The site to be covered on this bacterial nitrogenase-associated protein mixes small aliphatic side chains with acidic ones, so a binder must bury nonpolar surface without stranding charges away from water. All structures and effects described here come from comparing predicted interfaces, not from measurement.

Target: MAAVDFYEKPGCIGNAKQKRFLWNAGHVLTVHNLLTEPWTPETLRPFFGDLPVSDWFNPTAPPITRGEICPQRIEADAALLAMVGQLILIRRPLLQVGDRKMAGFDLAVIDRWVGLAADSDWKQDVQTCPRTASSSSS

Starting nanobody: QVQLQESGGGLVQAGGSLRLSCAASGSTLSSLGTGWYRQAPGKEREFVAAIYDGGNTTYADSVKGRFTISRDNAKNTVYLQMNSLKPEDTAVYYCAVVDLGPYIKFYWGQGTQVTVSS

In silico complex, binder last:
Amino acid sequence: MAAVDFYEKPGCIGNAKQKRFLWNAGHVLTVHNLLTEPWTPETLRPFFGDLPVSDWFNPTAPPITRGEICPQRIEADAALLAMVGQLILIRRPLLQVGDRKMAGFDLAVIDRWVGLAADSDWKQDVQTCPRTASSSSS
Amino acid sequence: QVQLQESGGGLVQAGGSLRLSCAASGSTLSSLGTGWYRQAPGKEREFVAAIYDGGNTTYADSVKGRFTISRDNAKNTVYLQMNSLKPEDTAVYYCAVVDLGPYIKFYWGQGTQVTVSS
Repeated sequence: MAAVDFYEKPGCIGNAKQKRFLWNAGHVLTVHNLLTEPWTPETLRPFFGDLPVSDWFNPTAPPITRGEICPQRIEADAALLAMVGQLILIRRPLLQVGDRKMAGFDLAVIDRWVGLAADSDWKQDVQTCPRTASSSSS
Repeated sequence: QVQLQESGGGLVQAGGSLRLSCAASGSTLSSLGTGWYRQAPGKEREFVAAIYDGGNTTYADSVKGRFTISRDNAKNTVYLQMNSLKPEDTAVYYCAVVDLGPYIKFYWGQGTQVTVSS
């Protein structure tokens, strides 16, 4: 059992599934709205650890899916400055347990970190929030 | 291409104030994220403050309450008002701009030295 700070987009189906995996394993969650947190580049940076900068981004964010932003060649300071200006760009969820911070929800990594219960659904990728269908959203 | 020119640095006594300016040409700052960063000798560059389209501002904890970032759209200029300066604020201060087009473009100024004597 761990005390998990879980930073989500409220209403995101993927984040709801990720919270359910953590709850079913007996962890205690404090749920935060990522999109209203008073982030700075300094407070955001530790969640990304050693991930390449392109992996810091939410790949389903509208500016990215519309081709307005391409994460592949962005410098770290630029990425953080942009993310604080448009919080939807940040990869979800962000997690904190004690001093350890991470971005994303890889089930094998989370299971090794804090432990998960056996569940047939945990093989699915739940790192992204499904939107209303992107082809119908404009 | 965005070009950035910082000014307003110098030597100041602890407890004093300075106002840095970042003037942009080649683009309109009001449509971009604009930030101030600083780098002391032997240290990594660190975030200081930013102002965004719509006027939202954010600050590093170390400067909150002492520094104020603002923008003058008519002059295409971003300011950093630095009050209650401390010796640990000594650094080269850089203006940075993010253009959120299809490829994020990030521009740095040349930097301006701020030295705070005790």

Numbering is sequential along each chain, not by an antibody scheme. Swapped residues belong to the binder, and the residues they touch to the target. Each trial modifies the incumbent, the best design so far, and is judged against it.

Trial 1 combines G33I in CDR1 with A50T in CDR2, where both original residues only graze target L81. Once these swaps are made, the binder is predicted to grip more loosely. Both new side chains reach L81, so contact alone is not enough; their β-branching may fit poorly.

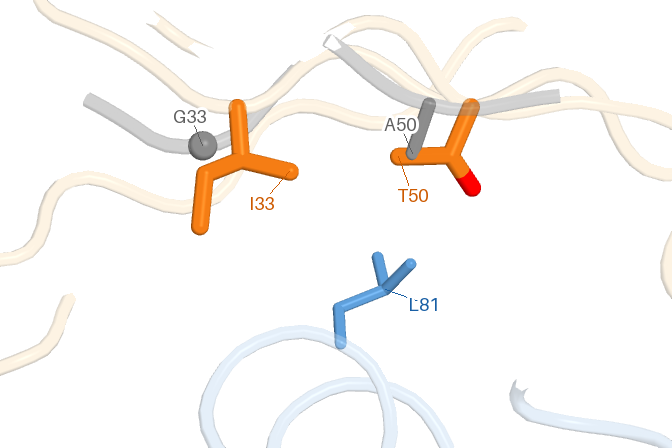
G33I and A50T beside target L81, with old side chains gray, new ones orange and target residues blue. These views use one predicted model apiece and draw its polar contacts as dashes; the description keeps to bonds found in a majority of the models.

Trial 2 makes Y103F and F106K in CDR3. Y103 rests on target C70, and F106 on E75, D77, A78 and L81. The variant is predicted to lose much affinity. No reliable complex emerges, so neither swap can be assigned contacts or blame.

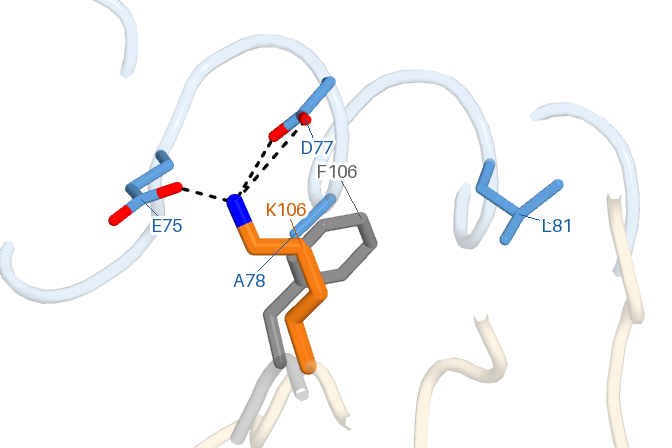
F106K with target E75, D77, A78 and L81.

Trial 3 pairs Y59S, at a CDR2 residue skimming target T40, with F106A, removing that same CDR3 ring. The swaps probably leave predicted binding about as tight. S59 still skims T40 and A106 retains only A78, while binder L32 gains A82 and Q86 and binder L100 loses A82. The ring seems dispensable here, perhaps through compensation.

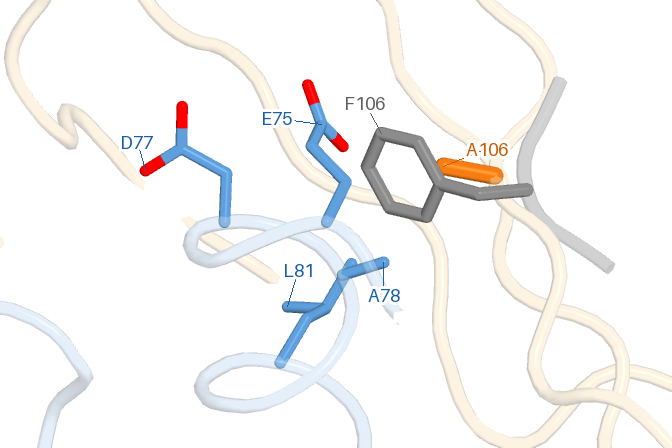
F106A with target E75, D77, A78 and L81.

Trial 4 makes Y52F and V98L. In CDR2, Y52 covers target L81, V84 and G85 and hydrogen-bonds to the L81 backbone; in CDR3, V98 meets L81 and A82. With both swaps, the modelled grip tightens, and this design becomes the incumbent. F52 keeps the packing without the hydrogen bond, L98 adds A78, and binder A50 and I104 gain L81 and A78 respectively. Fuller nonpolar packing plausibly outweighs the loss of binder R45's salt bridges to E75 and D77, though neither swap is isolated.

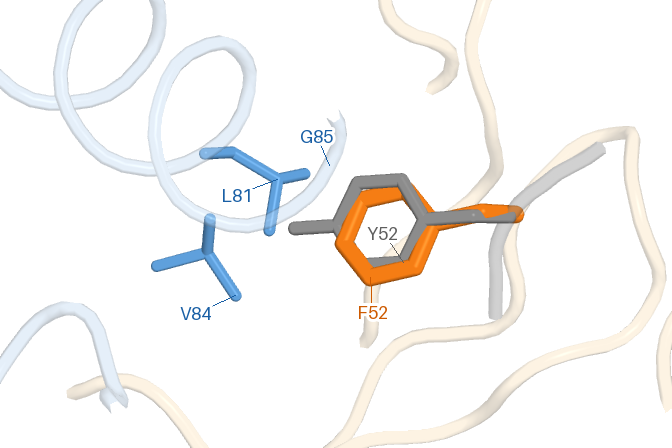
Y52F with target L81, V84 and G85.

Trial 5 is L100I, at a CDR3 residue that brushes target I69. The variant is expected to keep roughly the incumbent's affinity and is not retained. I100 finds no lasting partner, suggesting a peripheral position.

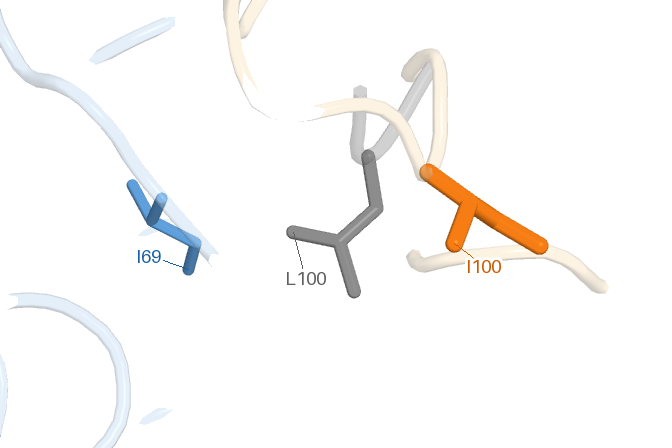
L100I near target I69.

Trial 6 is L98Y, replacing the leucine against target A78, L81 and A82. The swap probably weakens modelled binding. Y98 keeps L81 and A82 but loses A78, and binder I104 leaves A82. A rigid phenol may be too bulky for this space.

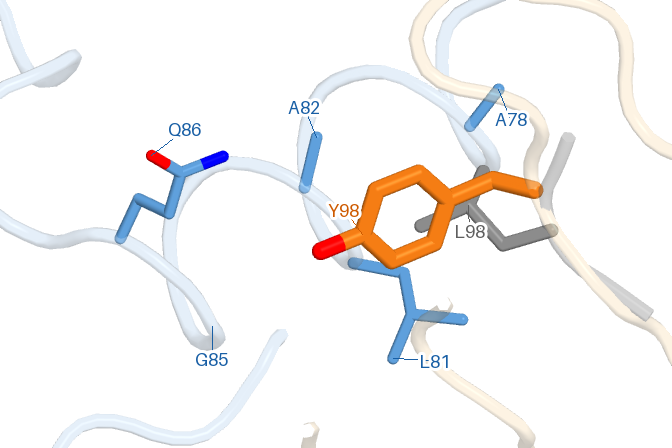
L98Y with target A78, L81, A82, G85 and Q86.

Trial 7 is F106Y, adding a hydroxyl to the ring lying on target D77, A78 and L81. Once it is added, the predicted grip is far looser. The complex cannot be placed with confidence, so the structural cause is unknown.

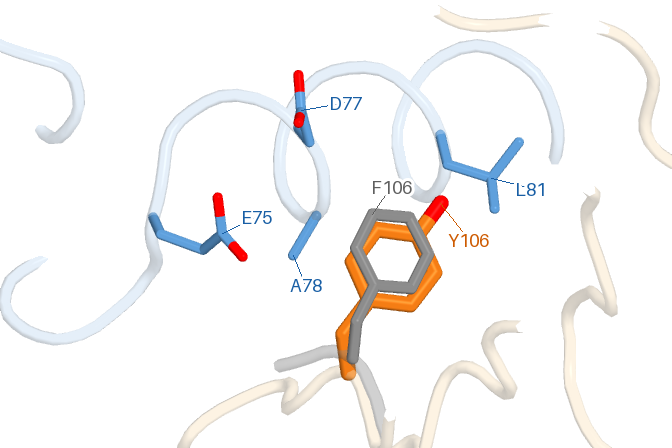
F106Y with target E75, D77, A78 and L81.

Trial 8 combines F106Y, at that same ring, with G101S, at a CDR3 glycine just reaching target E68. The variant is predicted to lose affinity. Y106 lies on E75, D77, A78 and L81, S101 has no stable contact, and binder P102 loses its backbone hydrogen bond to C70. The loop may be displaced, and since tyrosine alone also fares poorly, serine need not be responsible.

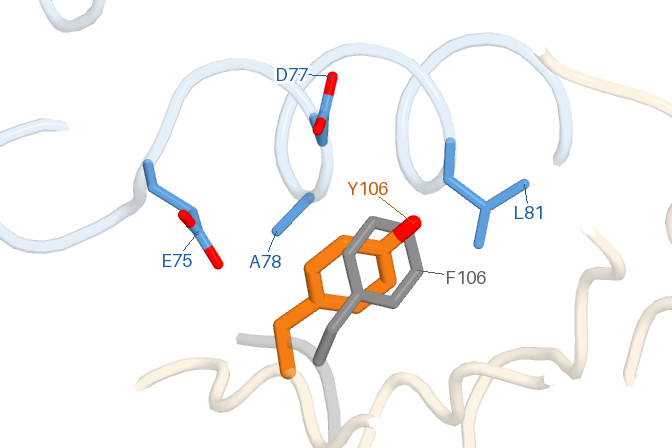
F106Y, from the double swap, with target E75, D77, A78 and L81.

Trial 9 is G33H, at a CDR1 glycine with no consistent contact in the incumbent. The swap probably tightens predicted binding and is carried forward. H33 settles on target L81, and binder D61 gains a backbone hydrogen bond with E42, while binder A50 and T58 lose L81 and V84 respectively. A flat ring may cover L81 better than the isoleucine tried alongside A50T.

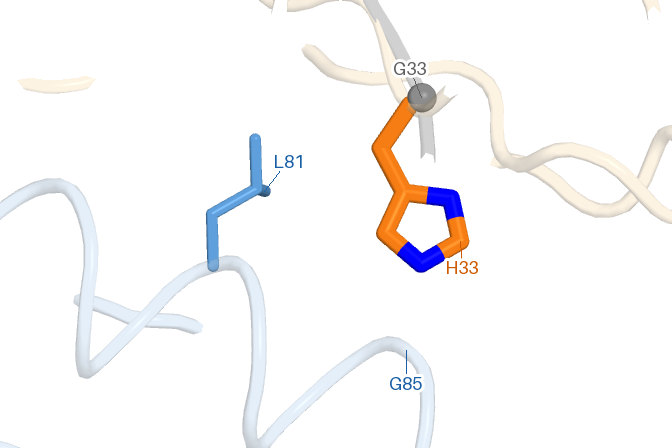
G33H with target L81 and G85.

Trial 10 makes P102R, Y103L and F106K in CDR3. P102 shares a backbone hydrogen bond with target C70, Y103 leans on C70, and F106 covers D77, A78 and L81. With these swaps, the computed grip is much looser. R102 and L103 make no lasting contact, binder I104 leaves A78 and A82, and K106 keeps D77 and A78 without forming a salt bridge. The loop apparently loses anchorage that the added positive charge does not replace.

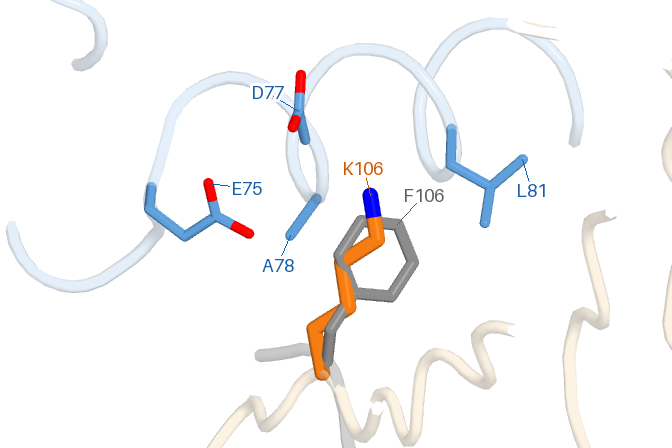
F106K, from the triple swap, with target E75, D77, A78 and L81.

Trial 11 makes H33Q and F52E. Both rings touch target L81, and F52 also covers V84 and G85. The variant is expected to lose affinity sharply. Q33 stays on L81 and hydrogen-bonds to its backbone, but E52 only grazes V84 and G85. A carboxylate on this nonpolar patch is the likelier liability, although the swaps are not separated.

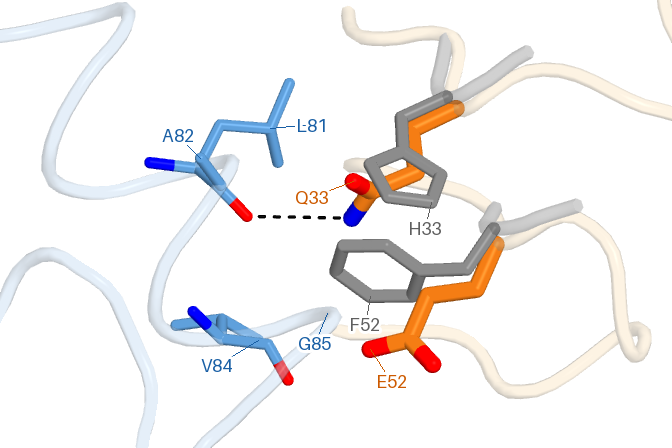
F52E and H33Q with target L81, A82, V84 and G85.

Trial 12 makes F52L, Y103N and K105H. F52 covers target L81, V84 and G85, Y103 meets C70, and K105, also in CDR3, brushes A78. The swaps probably leave modelled binding about as tight, and the incumbent stands. L52 retains V84 and G85, while N103 and H105 have no regular partners. Position 52 seems to need nonpolar character more than aromaticity.

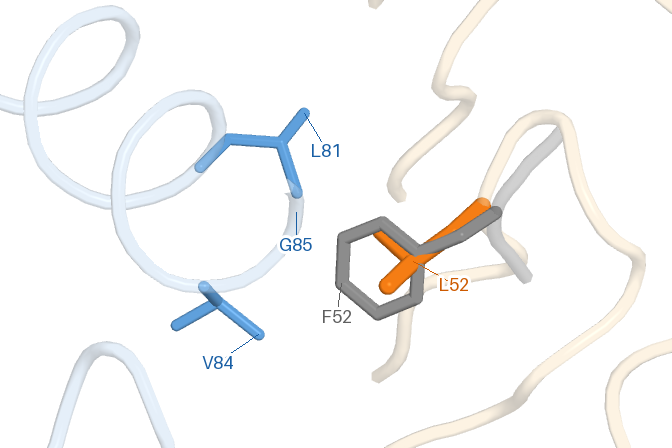
F52L with target L81, V84 and G85.

Trial 13 is L98M, again at the leucine facing target A78, L81 and A82. With methionine, the binder is predicted to grip about as tightly, and leucine stays. M98 preserves these contacts, presumably because it is similar in size and also flexible and nonpolar.

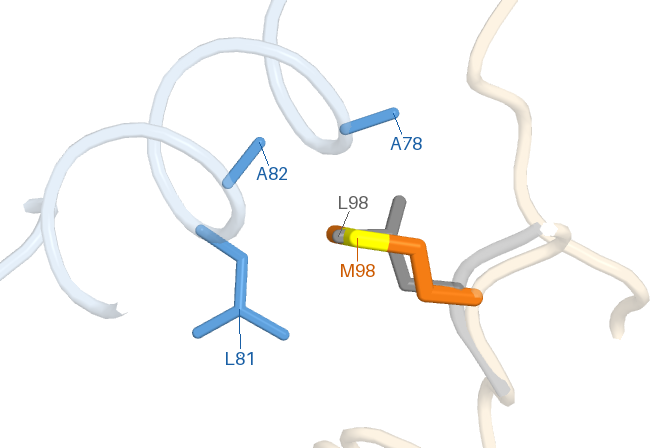
L98M with target A78, L81 and A82.

Trial 14 makes N56R and T58V in CDR2, with Y103I. N56 has no persistent partner, T58 skims target W39, T40, P41 and V84, and Y103 rests on C70. The variant is predicted to gain affinity and becomes the incumbent. R56 hydrogen-bonds to the V84 backbone, V58 sits against T40 and V84, and I103 only grazes G67 and E68. Binder I104 loses A78 and A82, and F106 loses L81. The firmer CDR2 contacts may explain the gain, but no swap is tested alone.

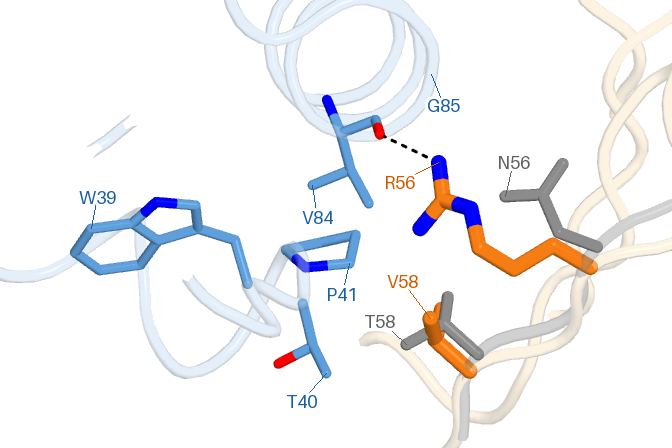
T58V and N56R with target W39, T40, P41, V84 and G85.

Trial 15 is S31T, at a CDR1 serine without sustained target contact. The swap probably leaves predicted binding unchanged and is not kept. T31 likewise finds no partner, so its extra methyl presumably has nothing to bury.

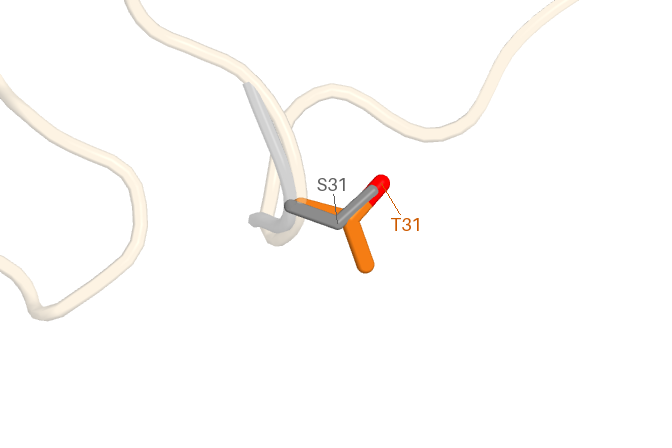
S31T, with no target residue close enough to be drawn.

Trial 16 makes R56Q, L98I and F106H. R56 bonds to the target's V84 backbone, L98 meets L81 and A82, and F106 lies on E75, D77 and A78. Once these swaps are made, the modelled grip loosens. Q56 loses the hydrogen bond and binder H33 leaves G85, although I98 adds A78 and H106 hydrogen-bonds to E75. The lost arginine contact or the more polar ring could be responsible.

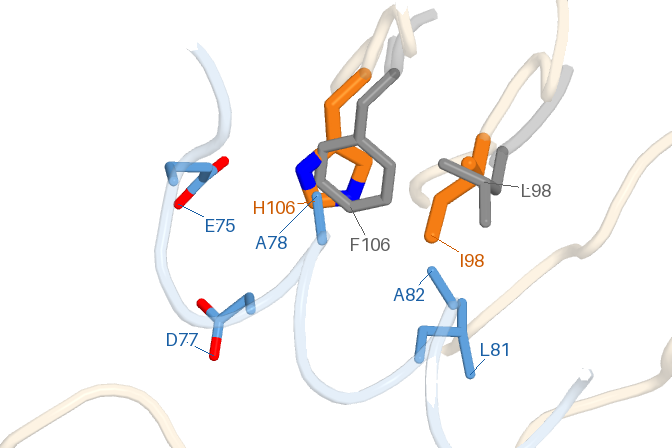
F106H and L98I with target E75, D77, A78, L81 and A82.

The best design is that of trial 14, carrying G33H, Y52F, N56R, T58V, V98L and Y103I. Its interface is confidently modelled, and it is predicted to bind far better than the starting nanobody.

Final nanobody: QVQLQESGGGLVQAGGSLRLSCAASGSTLSSLHTGWYRQAPGKEREFVAAIFDGGRTVYADSVKGRFTISRDNAKNTVYLQMNSLKPEDTAVYYCAVLDLGPIIKFYWGQGTQVTVSS

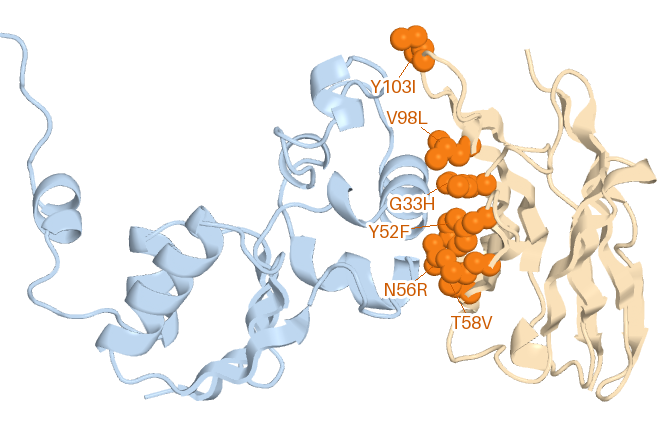
The final complex, with the target pale blue, the binder pale orange and side chains that differ from the start as orange spheres.

The predictions favor covering the target's helical patch of L81, A82, V84 and G85 with histidine at binder position 33, a nonpolar residue such as phenylalanine at 52, and leucine or methionine at 98. At its edge, they favor arginine at 56 and valine at 58, supported only jointly with Y103I. Near the target's acidic E75 and D77, they favor keeping F106, flanked by framework Y37 and W108; alanine appears tolerated at 106, whereas every variant with lysine, tyrosine or histidine there fares worse. Binder I104 holds target E68 and I69, and F47 meets P41, though neither is varied. Conservative swaps at 31 and 100 matter little. The predictions argue against tyrosine at 98, probably against an acid at 52, and against giving up well-fitted nonpolar packing for polar contacts.